The binder covers a surface of a bacterial DNA methyltransferase formed by one face of a helix and the loop that follows it. Along the helix, valine and methionine side chains lie between acidic residues, while the loop offers exposed backbone groups. The binder is a nanobody, numbered sequentially along its chain, as is the target. All structures and binding effects here are computed, and none of the binders has been made or assayed.

Target sequence: MDQEKTIGFSELVRSAVKRIPRGRVATYGQIAKLAGNPRAARGVVWILHSSSGKHGLPWHRVINSRGVIALKPGTGLEEQVMRLVDEGVRVEPGGRVDLKKYQWAD

Starting nanobody: DVQLQESGGGLVQAGGSLRLSCAASGSISSLLMMGWWRQAPGKEREFVARILNGKSTKLADSVKGRFTISIDSAENTLALQMNRLKPEDTAVYYCFALRGTVYWGQGTQVTVSS

The nanobody's three CDR loops meet the target's helix around Glu78, Val81, Met82, Val85 and Asp86, while its framework and CDR3 lie against the loop from Gly88 to Gly94. Each mutant is compared with the reference, the best design up to that point.

The first substitution, L52N, replaces a CDR2 leucine that packs on the target's Met82. The mutant comes out far ahead in the prediction and becomes the reference. Asn52 still rests on Met82, so the contacts do not explain the gain, though a compact polar group may suit a partly exposed site.

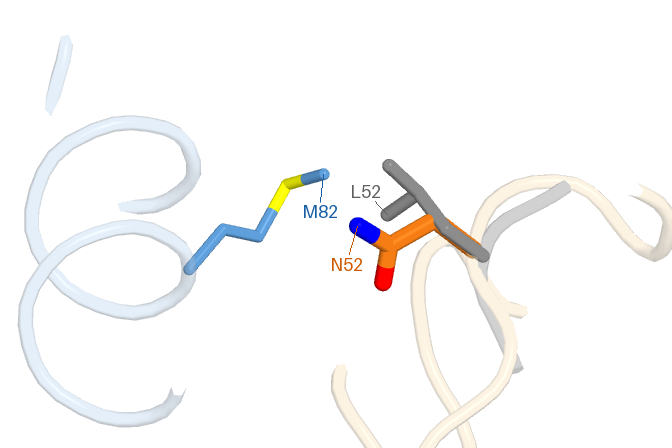
L52N beside the target's Met82, with the old side chain in gray, the new one in orange and the target in blue. Throughout, dashed lines are the polar contacts of just the one model drawn; the text goes by what most predictions agree on, which may be fewer bonds.

L98E/G100E alters CDR3, where Leu98 packs on the target's Glu78, Val81 and Met82, and Gly100 only grazes Pro73, Leu77 and Glu78. Affinity is expected to fall sharply, and no reliable complex emerges. Added negative charge near Glu78 is a plausible cause, but the substitutions cannot be judged separately.

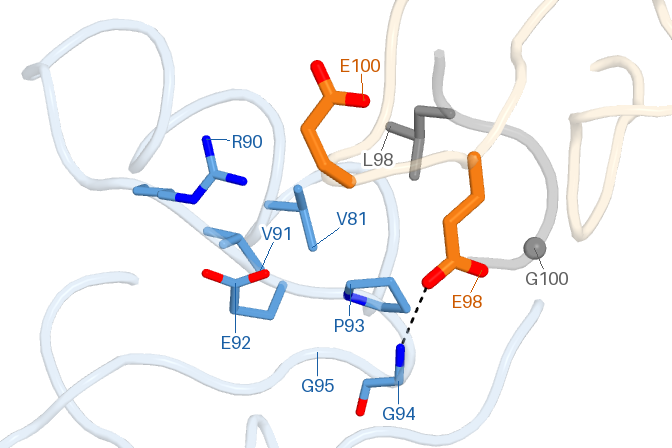
L98E/G100E with the target's Val81 and Arg90 to Gly95.

In F96Y/T101D, the binder gives up a phenylalanine lying on the target's Val85 and a threonine hydrogen-bonded to the backbone of Gly94. This pair underperforms badly in silico, and its placement is uncertain. A buried hydroxyl could be costly, as could an aspartate unable to donate a hydrogen bond.

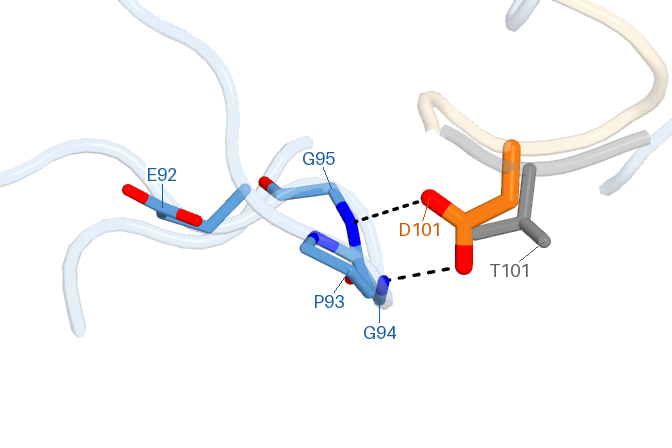
T101D alongside target residues Glu92 to Gly95.

M33K exchanges a CDR1 methionine that covers the target's Met82 and Val85. By the model, the mutant is much less likely to bind, with no dependable pose. Although the target's Asp86 is nearby, the site is probably too hydrophobic for a charged amine.

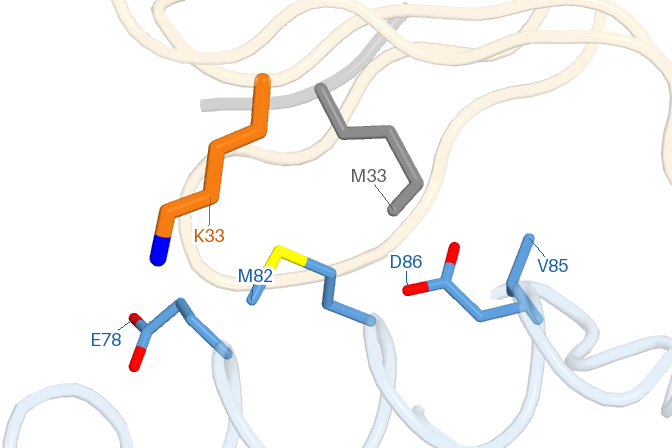
M33K with the target's Glu78, Met82, Val85 and Asp86.

R50A/K58L removes positive charge from CDR2. Arg50 forms a salt bridge with the target's Asp86, and Lys58 lies against that aspartate, close to the similarly charged Arg22. The mutant falls far behind in the prediction and cannot be placed with confidence. Depriving Asp86 of its basic neighbours is the likely reason.

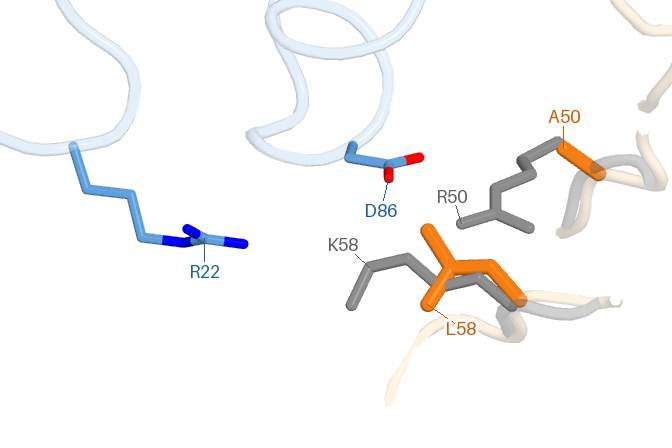
R50A/K58L laid onto the earlier design's pose, with the target's Arg22 and Asp86.

L98F puts an aromatic ring in place of the leucine that sits on the target's Glu78, Val81 and Met82. A large reduction in affinity is expected, and the binding mode is unresolved. Since both residues are hydrophobic, the site appears to select for size and shape as well.

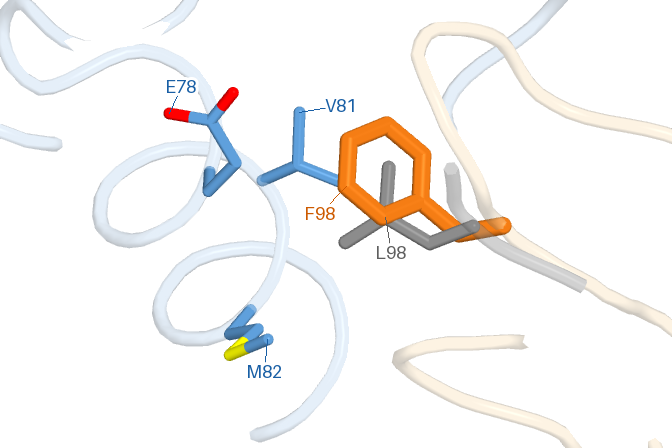
L98F near the target's Glu78, Val81 and Met82.

With F96L, the ring that contacts the target's Val85 gives way to a branched aliphatic chain. The mutant underperforms heavily in silico and finds no convincing pose. Leucine may lack the reach or shape to fill the space against the valine.

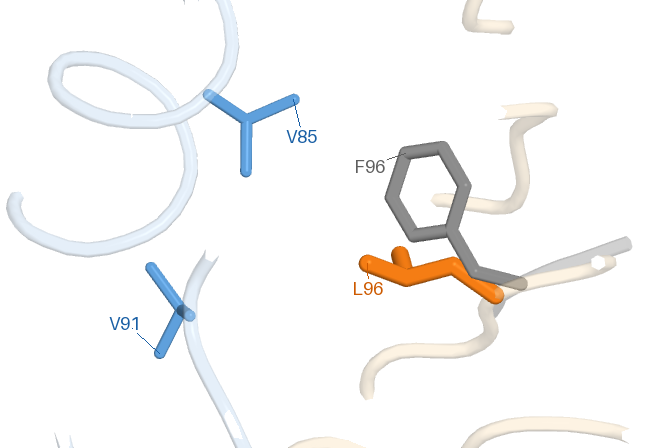
F96L with the target's Val85 and Val91.

K58M neutralizes the lysine beside the target's Asp86 and Arg22, leaving the binder's Arg50 in place. Binding becomes much less likely, by the model. Met58 still packs on Asp86, and the like-charge pairing with Arg22 is gone, which suggests that attraction to the aspartate outweighs repulsion from the arginine.

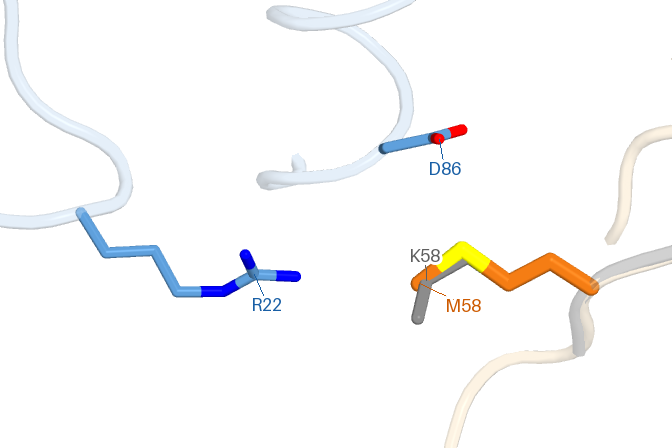
K58M with the target's Arg22 and Asp86.

T101N changes the CDR3 threonine that bonds to the backbone of the target's Gly94. It is expected to enhance affinity, and the reference now carries L52N/T101N. Asn101 keeps the hydrogen bond, perhaps with better geometry, although the contacts show no difference.

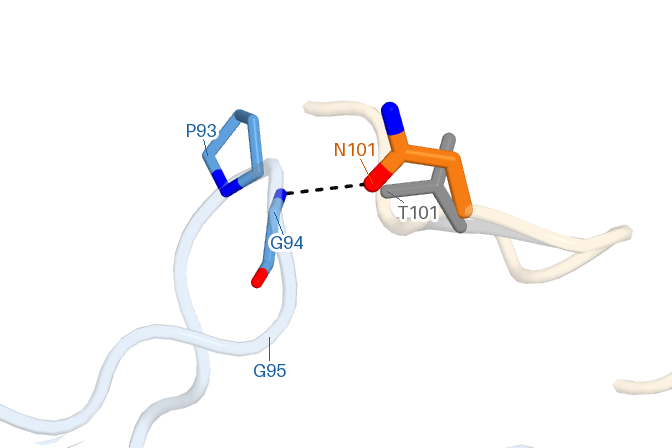
T101N next to the target's Pro93, Gly94 and Gly95.

N52F/G100F places rings where Asn52 touches the target's Met82 and where Gly100 skims Pro73, Leu77 and Glu78. The prediction puts this mutant far behind. Phe52 stays on Met82 and Phe100 packs on Pro73, but the binder's Leu98 loses contact with Met82. The added bulk at either site may unseat CDR3 from the helix.

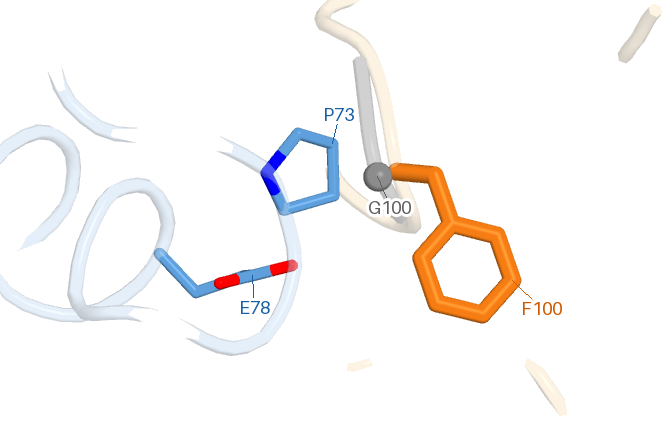
G100F with the target's Pro73 and Glu78.

L32A trims a CDR1 leucine resting on the target's Glu78. The mutant draws level in silico, and the reference is unchanged. Ala32 merely brushes Glu78 and Met82, implying that the leucine's packing contributes little.

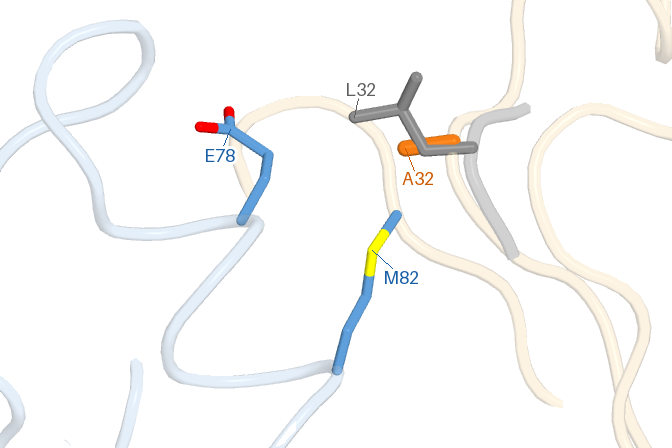
L32A near the target's Glu78 and Met82.

N52M/N101T replaces the asparagine on the target's Met82 and the one bonded to Gly94. Predicted affinity drops steeply, and no trustworthy pose remains. Restoring threonine undoes an earlier gain, and methionine may add to the loss by making position 52 hydrophobic again.

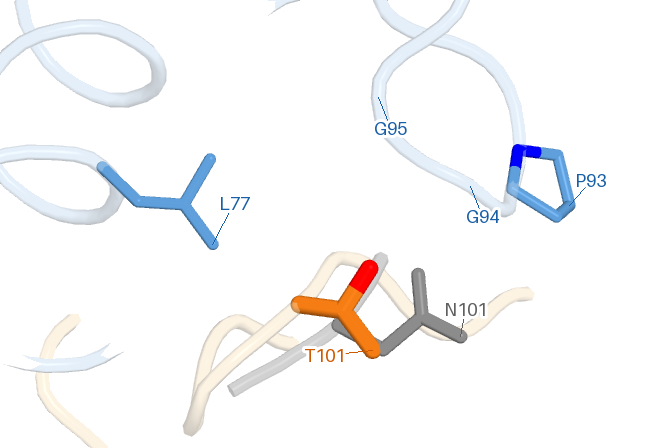
N101T with the target's Leu77 and Pro93 to Gly95.

L31F enlarges a CDR1 residue that has no lasting contact with the target. By the model, the mutant is about as likely to bind as the reference, which is retained. Phe31 also stays clear of the target, presumably why the change matters so little.

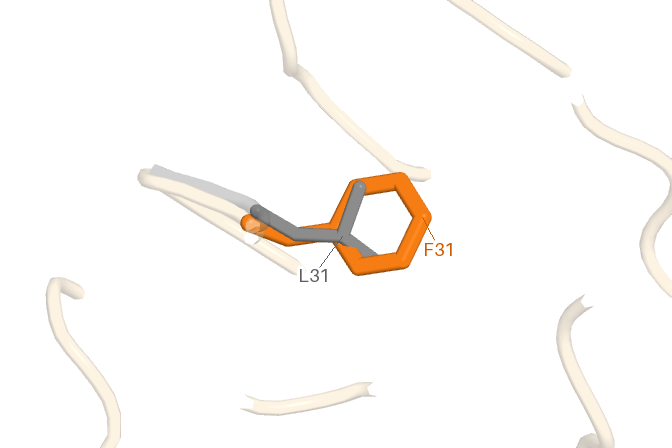
L31F, with no target residue close enough to be drawn.

L98H/N101M alters both the leucine on the target's Glu78, Val81 and Met82 and the asparagine bonded to Gly94. It comes out far behind in the prediction, without a settled pose. Histidine brings a polar ring to a site that seems to prefer leucine, and methionine has no side-chain hydrogen-bond donor, so either could be responsible.

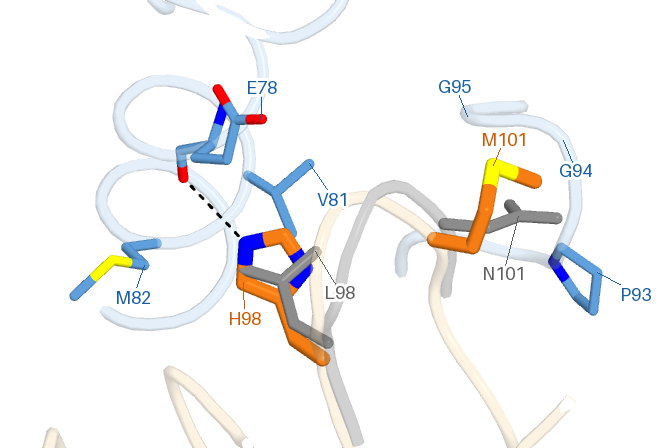
L98H/N101M with the target's Glu78, Val81, Met82 and Pro93 to Gly95.

L98R introduces a positive charge where the leucine meets the target's Glu78, Val81 and Met82. The substitution is expected to reduce affinity greatly, and the complex is poorly defined. Any attraction to Glu78 apparently fails to make up for the leucine's fit against the valine and methionine.

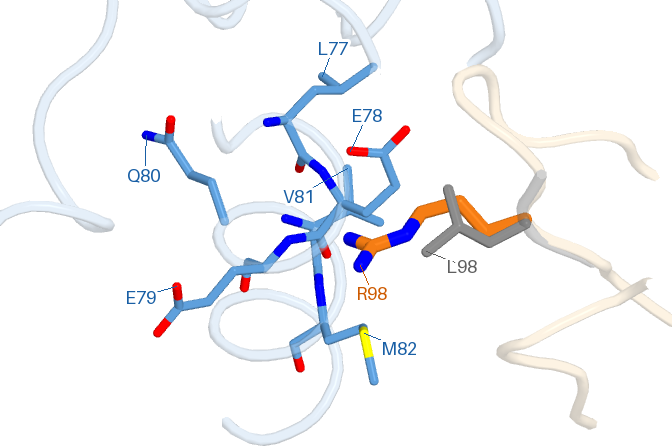
L98R laid onto the earlier design's pose, with target residues Leu77 to Met82.

L32A/F96M shortens the leucine on the target's Glu78 and replaces the phenylalanine on Val85. This mutant outperforms the reference in silico and takes its place. Ala32 makes only glancing contact, Met96 packs on Val85, and the binder's Gly100 gains a backbone hydrogen bond to Glu78. Because L32A alone was neutral, F96M is the likelier source, though the two may cooperate. Long, flexible methionine may fill the site as leucine could not, while letting CDR3 settle closer to the helix.

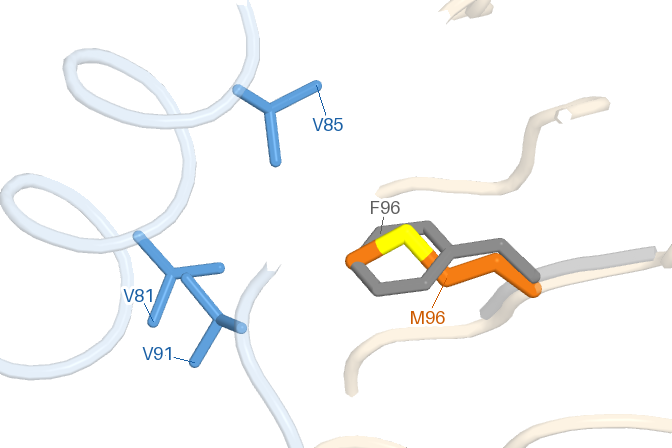
F96M with the target's Val81, Val85 and Val91.

N52L returns leucine to the position where asparagine touches the target's Met82. By the model, the mutant is less likely to bind, so Asn52 stays. Leu52 packs on the same methionine, leaving the cause unclear, but the preference for asparagine holds in this new background.

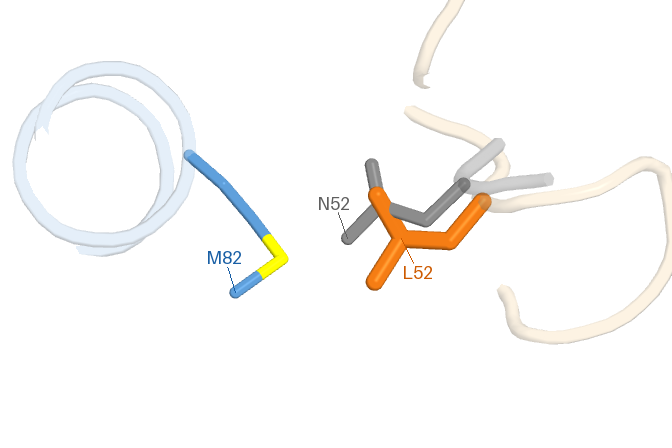
N52L beside the target's Met82.

The best design overall is L32A/L52N/F96M/T101N, which comes out far ahead of the starting nanobody in the prediction and has a confidently modelled interface.

Final nanobody: DVQLQESGGGLVQAGGSLRLSCAASGSISSLAMMGWWRQAPGKEREFVARINNGKSTKLADSVKGRFTISIDSAENTLALQMNRLKPEDTAVYYCMALRGNVYWGQGTQVTVSS

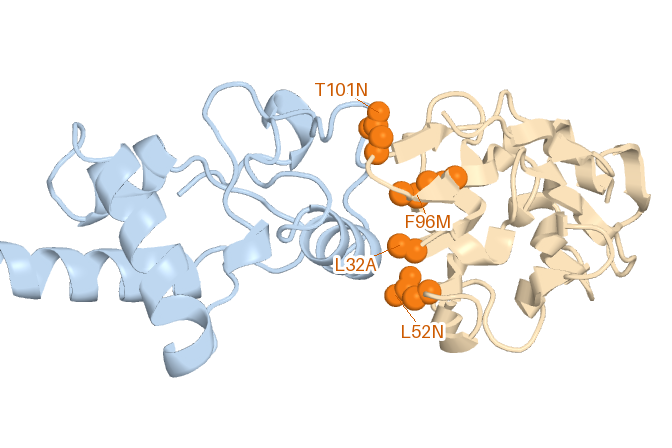
The final complex, with the target in pale blue, the binder in pale orange and the side chains that differ from the start as orange spheres.

For this target, the predictions favor well-fitted nonpolar side chains over the helix's Val81, Met82 and Val85: methionine at binder positions 33 and 96, and leucine at 98. At the edges they favor asparagine at 52, beside the target's Met82, and at 101, bonded to its Gly94. The binder's Arg50 and Lys58 supply positive charge for Asp86, and its Gly100 offers backbone to Glu78.

The framework contacts persist but were never varied. The binder's Trp37 and Phe47 pack on the target's Val85, Trp37 and Trp104 lie along the loop, Trp104 bonds to the backbone of Val91, and Glu44 forms a salt bridge with Lys101. Binder positions 31 and 32 appear tolerant.

The predictions disfavor lysine at binder position 33, leucine at 96, an aromatic or charged residue at 98, a hydrophobic residue at 52, and loss of charge at 58. Bulk or acid at 100 is also suspect, although each was tried only alongside another substitution.